The target was an acylphosphatase from Rhizobium, possibly a single domain of the full protein. Its site for the nanobody binder spanned a helix, a neighbouring stretch of strand and the loop between them.

Target sequence: MIRSRQNELRERIAILGDVSSASFVPWIRRHADKLGLSQDFLQAGAERIELEVAGPVELIDMLEMACSLGPIDVWVDEIQRRIVDPISTPKSERHPT

Starting nanobody: QVQLVESGGGLVQAGGSLRLSCAASRRGYILLRMAWFRQAPGKEREFVAKISWESGIATYGDSVKGRFTISRDNAEYLVYLQMDSLKPEDTAVYYCAALVLRLEGGKLRPKAYWGQGTQVTVSS

The two are predicted to dock like this:
């Protein structure tokens, strides 16, 4: 059976909007932790937060939903997602299902 | 495409009241939340109020708590902003916003849409 990386992905996520609240990044971390996603925050500004997450794609979808709803004091206009191919090395070719 | 149309803006004296309405188009998405924002000339966009579509739970910006009330009519896809005890500093363009789920590329994806805005002017 040919296995692709559809079950586990690394994605770059940009969260755009009014996202400057000091509580939002910790809130995102808590949700990613609950979903079992690895996470690495790259930047957090007033209108843009960037992070990388890795894990099952369905759980990344759930994180996107949670972030779009967000806590009380933020508004998310858009979430951009792209699959990260960090060097496309053969040794990262597949993950156990 | 989600369309949002604001109405009810105008000129009002300080201390007066005004009610804004926003109509959302009804097809092609699941409505999750609606909100009002405002922007005065030379200032950043400011959160005013938001309402969860299913639950009706509302949240307000600090500058309007106790004076403004957001409400919705689920059946008609309408959201309202009742503005009481208006002050000159409430003068702004008021924007309706909606967070929806739309089918894109085979998945339901969240996305925000904005109306064109309606002017509110509070005279001293």
């Amino acid at each position: 059976m040919i296995r692709s990386r559809q079950n586990e992905l690394r994605e770059r996520i940009a969260i755009l909007g009014d996202v400057s609240s000091a509580s939002f990044v910790p809130w995102i971390r808590r949700h990613a932790d609950k979903l079992g996603l690895s996470q690495d925050f790259l930047q957090a500004g007033a209108e843009r937060i960037e992070l990388e997450v890795a894990g099952p794609v369905e759980l990344i979808d759930m994180l996107e939903m949670a972030c779009s709803l967000g806590p009380i004091d933020v508004w998310v206009d858009e979430i951009q997602r792209r699959i990260v191919d960090p060097i496309s090395t053969p040794k990262s070719e597949r993950h156990p299902t | 495409q989600v369309q949002l149309v604001e109405s009810g803006g105008g000129l009002v004296q300080a201390g007066g009241s005004l009610r804004l309405s926003c109509a959302a188009s009804r097809r092609g998405y699941i409505l999750l939340r609606m909100a009002w924002f405002r922007q005065a000339p030379g200032k950043e966009r400011e959160f005013v109020a938001k309402i969860s579509w299913e639950s009706g739970i509302a949240t307000y910006g600090d500058s309007v708590k106790g004076r403004f009330t957001i409400s919705r009519d689920n059946a008609e896809y309408l959201v309202y902003l009742q503005m009481d005890s208006l002050k000159p500093e409430d003068t702004a363009v008021y924007y309706c916003a909606a967070l929806v789920l739309r089918l894109e590329g085979g998945k339901l994806r969240p996305k925000a849409y904005w109306g064109q805005g309606t002017q509110v002017t509070v005279s001293s």

Numbering runs sequentially along each chain and follows no antibody scheme. All structures and effects on binding came from a prediction model, so they are plausible guesses rather than measurements.

The target's helix presented D61, E64, M65, S68 and L69, its loop I72, and its strand W75, D77, I79 and R81. The nanobody's CDR3 lay across helix and strand, CDR2 met the loop, and CDR1 and framework residues helped surround target W75. Each design was made from the best one so far, called the parent.

The first design changed L to F at position 99 and K to S at position 111, and the modelled interaction got much weaker. In CDR3, L99 had rested against target S68 and W75, while K111 only grazed target D77 and E78. The variant could not be placed reliably. Crowding by the larger ring was plausible, though neither mutation was tested alone.

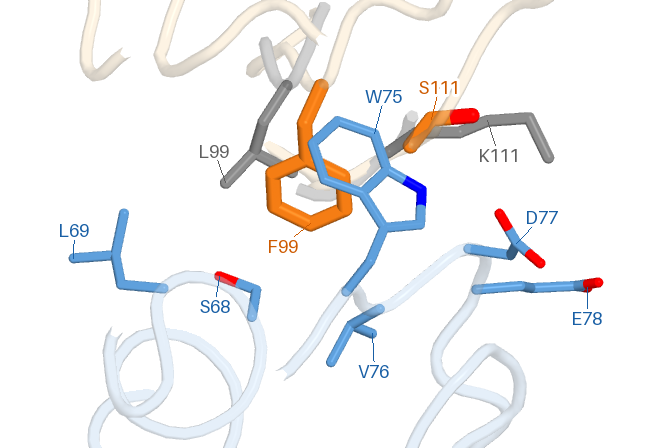
L to F at position 99 and K to S at position 111 near target S68, W75 and D77, with old side chains gray, new ones orange and target residues blue. Here and below, any dashes link polar atoms that lie close in one sampled model; a bond that most other predictions lack is treated as absent in the text.

Changing R to G at position 109 and A to K at position 112 also weakened the modelled interaction greatly. R109 had formed a salt bridge with target E64 and a hydrogen bond to the target's I79 backbone. A112 had sat against target W75 and D77, pairing backbones with the latter. No dependable pose emerged; glycine removed a charged partner, and lysine may have been too long for the alanine's space.

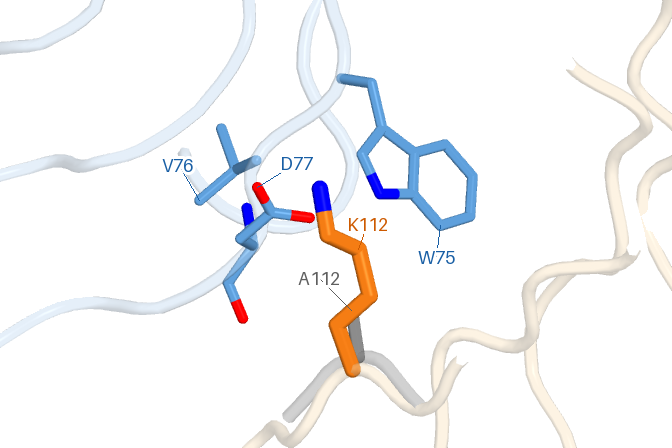
A to K at position 112, laid onto the parent's pose beside target W75, V76 and D77.

With L to Y at position 32 and K to Y at position 50, the modelled interaction became far weaker. L32 in CDR1 had only brushed the target helix, but K50 in CDR2 had hydrogen bonded to the backbone of target P71, I72 and V74. A tyrosine hydroxyl probably could not replace an ammonium group among those carbonyls, although the new arrangement was too uncertain to tell.

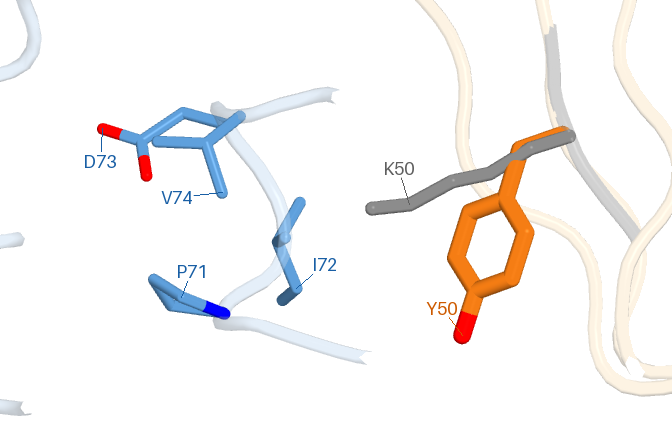
K to Y at position 50, laid onto the parent's pose at target P71, I72 and V74.

P to V at position 110, paired with A to N at position 112, gave a much weaker modelled interaction. P110 had lain against target E64 and S68, and the variant had no trustworthy pose. Losing proline's rigidity could have loosened CDR3, or asparagine could have crowded the backbone pairing with target D77.

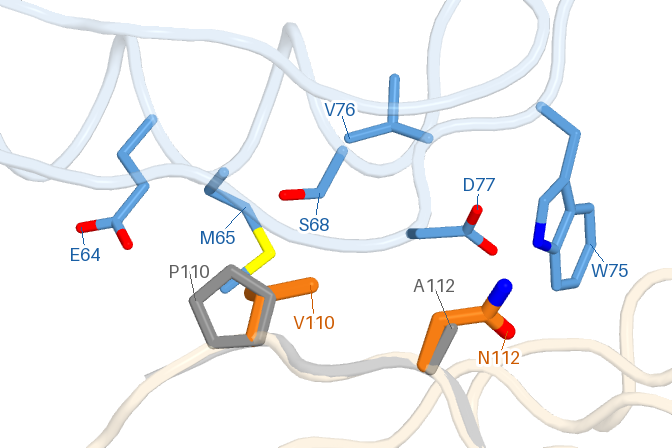
P to V at position 110 and A to N at position 112, laid onto the parent's pose near target E64, S68, W75 and D77.

The next design combined K to Q at position 107 with A to R at position 112, and the modelled interaction weakened sharply. Neutral glutamine could not keep the salt bridge from K107 to target D61, and arginine added bulk where alanine had met the target strand. The new contacts could not be established.

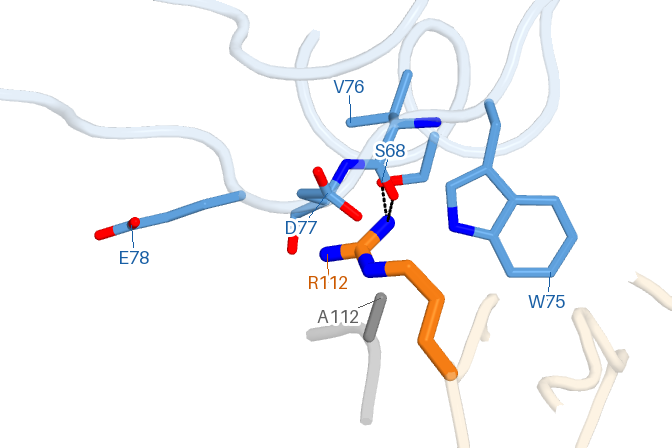
A to R at position 112 beside target W75, D77 and E78.

After R to Q at position 33 and L to N at position 99, the modelled interaction got stronger. Q33 in CDR1 kept the arginine's hydrogen bond to the target's L69 backbone and its contact with target W75, but stopped packing against L69. N99 stayed against target W75 and gave up packing on S68. These contacts did not explain the gain, and neither mutation could be credited alone. This design became the parent.

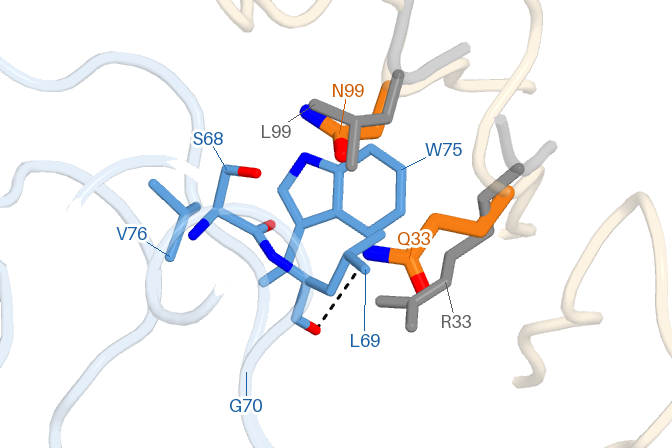
R to Q at position 33 and L to N at position 99 near target S68, L69 and W75.

On its own, A to R at position 112 made the modelled interaction far weaker, leaving no credible pose. This isolated the position: with the binder's backbone bonded directly to that of target D77, there was probably room for little more than a methyl group.

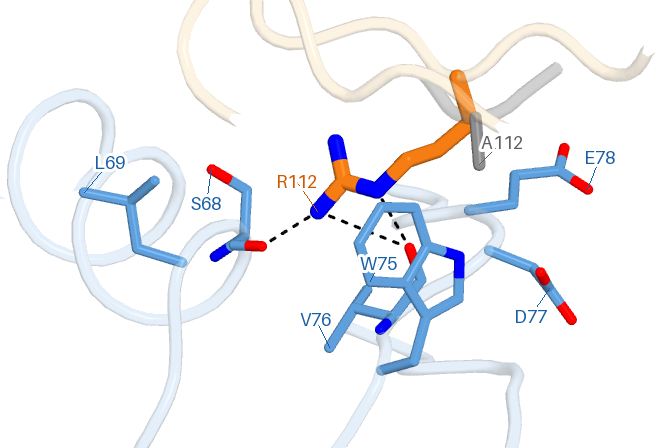
A to R at position 112 with target S68, W75 and D77.

A single mutation of K to Y at position 107 weakened the modelled interaction. The lysine had paired with target D61, despite lying near the like charge of target R81. Tyrosine gave up that salt bridge, and the complex was too uncertain to show any replacement.

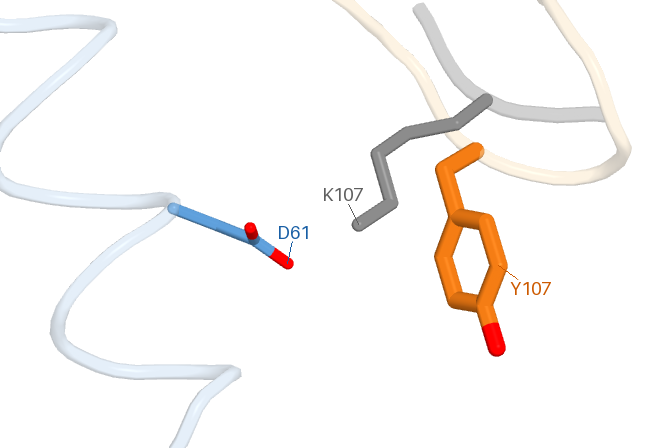
K to Y at position 107 beside target D61.

When K to Y at position 107 came with R to K at position 109, the modelled interaction was much weaker. Both residues that had formed salt bridges to target D61 and E64 were altered, and the binder had no reliable placement. Lysine kept the charge at 109, which evidently was not enough in this parent.

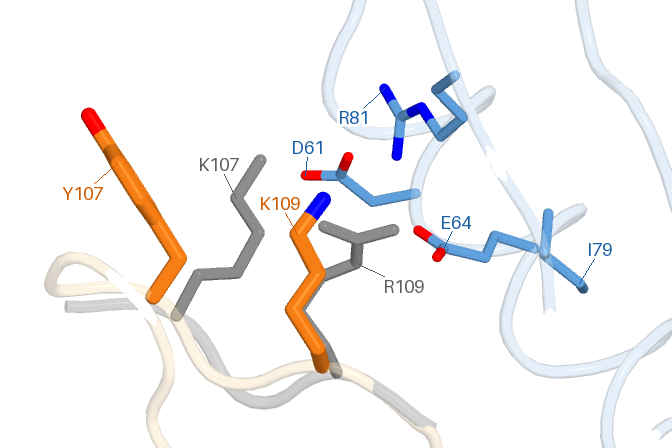
K to Y at position 107 and R to K at position 109 near target D61, E64, I79 and R81.

K to Q at position 107 with R to H at position 109 likewise left the modelled interaction far weaker. Glutamine is neutral and histidine mostly so, which probably left target D61 and E64 without charged partners. No convincing pose was available to check this.

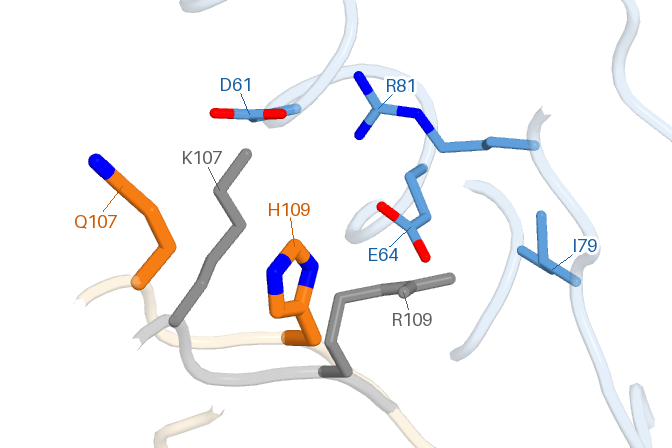
K to Q at position 107 and R to H at position 109 near target D61, E64, I79 and R81.

Combining L to A at position 101 with K to Y at position 107 strengthened the modelled interaction. A101 still touched target M65, as the leucine had, and binder P110 now reached M65 too. Y107 only skimmed target D61. Since the same tyrosine alone had been harmful, the alanine made the difference here, perhaps by letting CDR3 settle closer to the helix. Both mutations were carried forward.

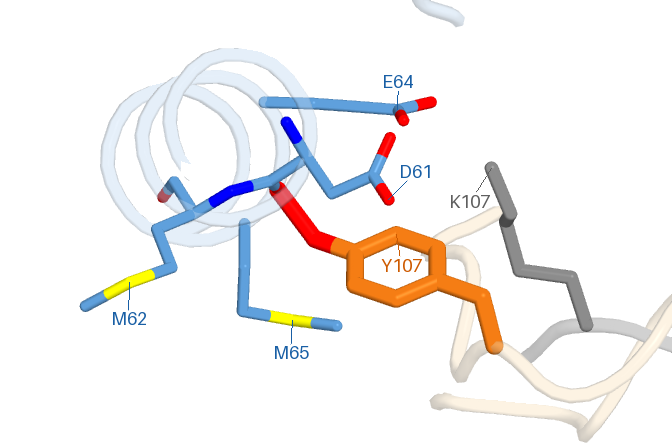
K to Y at position 107 beside target D61, E64 and M65.

Y to R at position 107 and R to Y at position 109 together produced a weaker modelled interaction. R107 formed salt bridges with target D61 and E64, but lay near the positive target R81. Y109 lost the arginine's hold on target E64 and scarcely reached M65, while binder N99 lost a hydrogen bond that it made to the target's S68 backbone in the parent. The charge seemed better placed at 109.

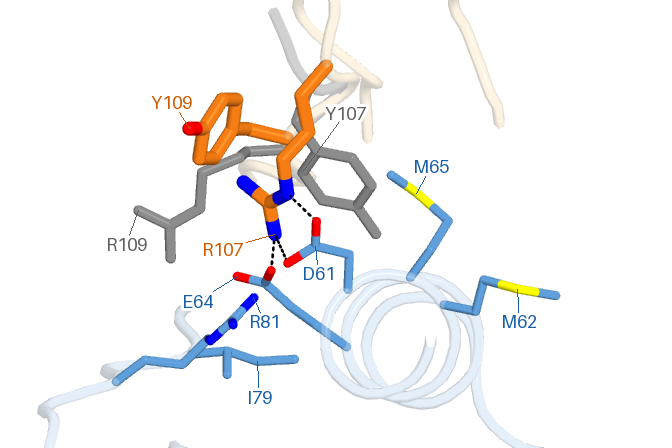
Y to R at position 107 and R to Y at position 109 near target D61, E64, M65 and R81.

With R to K at position 109 alone, the modelled interaction grew stronger. K109 kept the salt bridge to target E64 and restored a hydrogen bond to the target's I79 backbone. Binder Y107 now leaned on target E64 and hydrogen bonded to E64 and R81, although binder K50 lost its bond to target P71. The slimmer lysine may have made room for the tyrosine. The same pair had fared badly alongside L101, so its value appeared to depend on A101. This design became the parent.

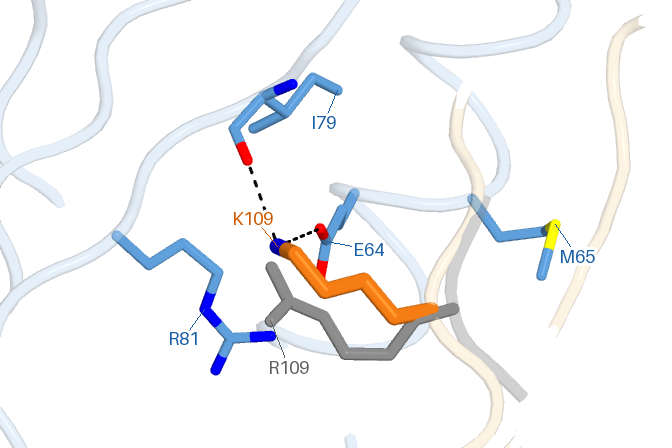
R to K at position 109 with target E64, I79 and R81.

Mutating T to F at position 59 and P to S at position 110 made the modelled interaction much weaker. T59 in CDR2 had touched target I72, and P110 had fitted against target E64, M65 and S68. Without a reliable pose, crowding at the loop and a more flexible CDR3 both remained possible causes.

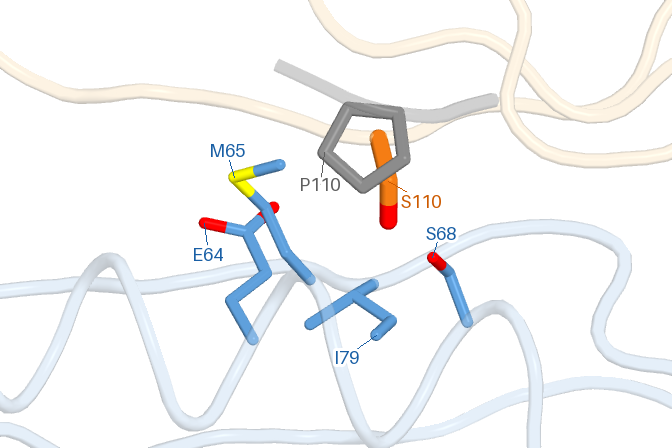
P to S at position 110 beside target E64, M65 and S68.

N to Q at position 99 plus P to R at position 110 weakened the modelled interaction severely. N99 had bonded to the target's S68 backbone and touched W75, while P110 had lain close against the helix. The longer side chains may not have fitted, but their positions were unresolved.

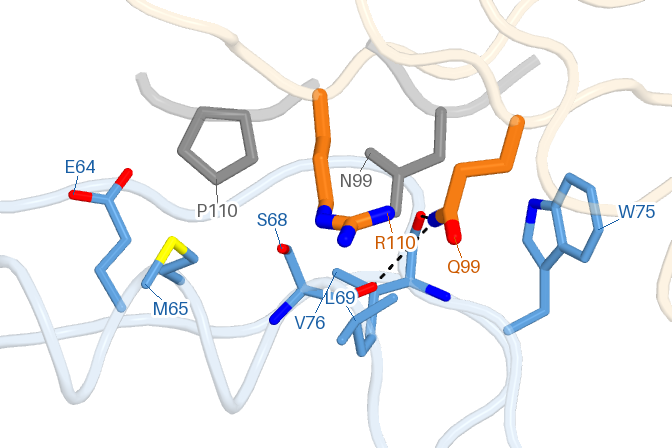
N to Q at position 99 and P to R at position 110 near target E64, M65, S68 and W75.

Reverting N to L at position 99 left the modelled interaction about the same. Leucine traded the hydrogen bond to target S68 and the contact with W75 for packing against target S68 and L69, and binder Q33 also came off W75. The exchanges apparently balanced, and the parent kept N99.

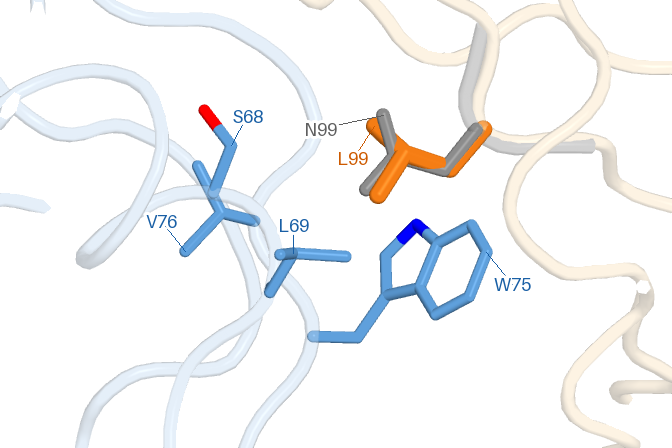
N to L at position 99 with target S68, L69 and W75.

Following Y to F at position 29, the modelled interaction got weaker. Neither ring at this CDR1 position made a lasting target contact, yet binder Y107 lost its packing on target E64 and its hydrogen bond to target R81. The missing hydroxyl presumably acted indirectly; the contacts did not show how.

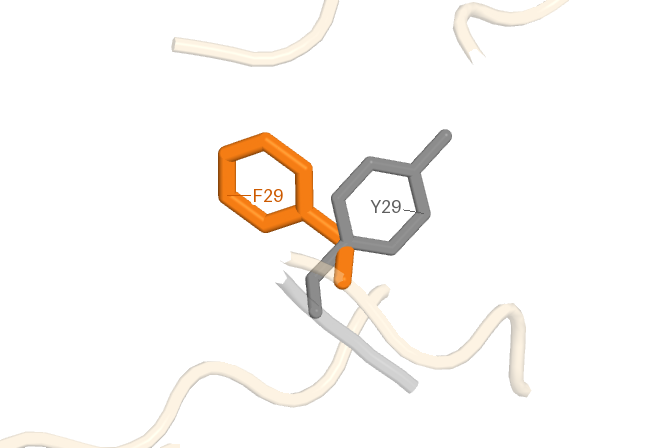
Y to F at position 29, with no target residue near enough to draw.

A design with Q to Y at position 33 and Y to P at position 107 had a far weaker modelled interaction and no dependable pose. Q33 had nestled against target L69 and W75, where a ring may have been too large. Proline could not supply the hydrogen bonds from Y107 to target E64 and R81, and may also have bent CDR3.

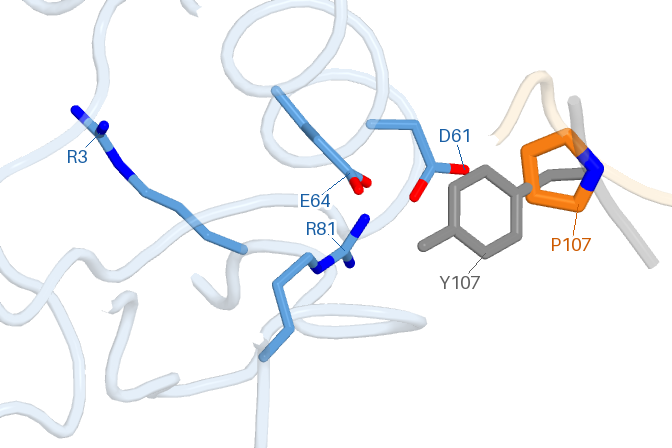
Y to P at position 107 near target D61, E64 and R81.

With A to E at position 97 and L to P at position 108, the modelled interaction became much weaker. A97 had lined the space around target W75, whereas L108 had hardly met target M65. The pose was uncertain, but burying a charge beside tryptophan or restricting the backbone between binder Y107 and K109 could each have been costly.

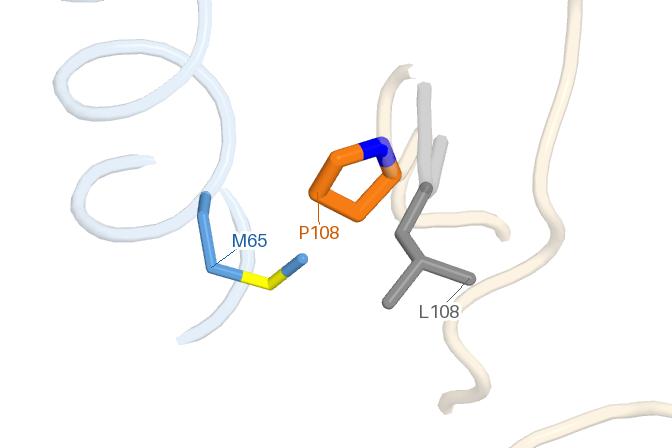
L to P at position 108, laid onto the parent's pose beside target M65.

The best design overall carried R to Q at position 33, L to N at position 99, L to A at position 101, K to Y at position 107 and R to K at position 109. Its modelled interaction was much stronger than that of the starting nanobody, and its interface was predicted with confidence.

Final nanobody: QVQLVESGGGLVQAGGSLRLSCAASRRGYILLQMAWFRQAPGKEREFVAKISWESGIATYGDSVKGRFTISRDNAEYLVYLQMDSLKPEDTAVYYCAANVARLEGGYLKPKAYWGQGTQVTVSS

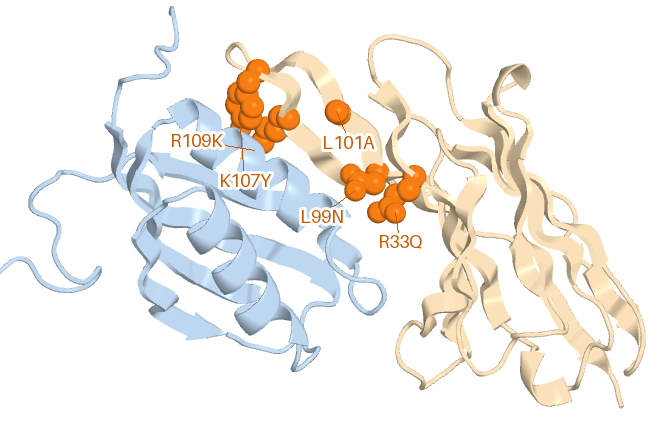
The whole final complex, with the target pale blue, the binder pale orange and side chains that differ from the start as orange spheres.

The predictions favored a binder that enclosed target W75 with small residues at A35, A97 and A112, aromatic ones at F37 and W114, and medium-sized ones at Q33 and N99, with leucine about equally good at 99. Target D77 was held by the binder's A112 backbone, W114 and R45, while binder K50 and T59 covered target I72. Along the helix, the favored binder had proline at 110, a positive charge at 109 for target E64, and the combination of A101, Y107 and K109, in which tyrosine bridged target E64 and R81.

The clearest things to avoid in the predictions were arginine at 112, tyrosine at 107 while leucine remained at 101, and loss of the hydroxyl at 29. Other large residues at 112, replacement of P110 or K50, a charge at 97, and proline at 107 or 108 also looked unfavorable, though each was seen only alongside another mutation.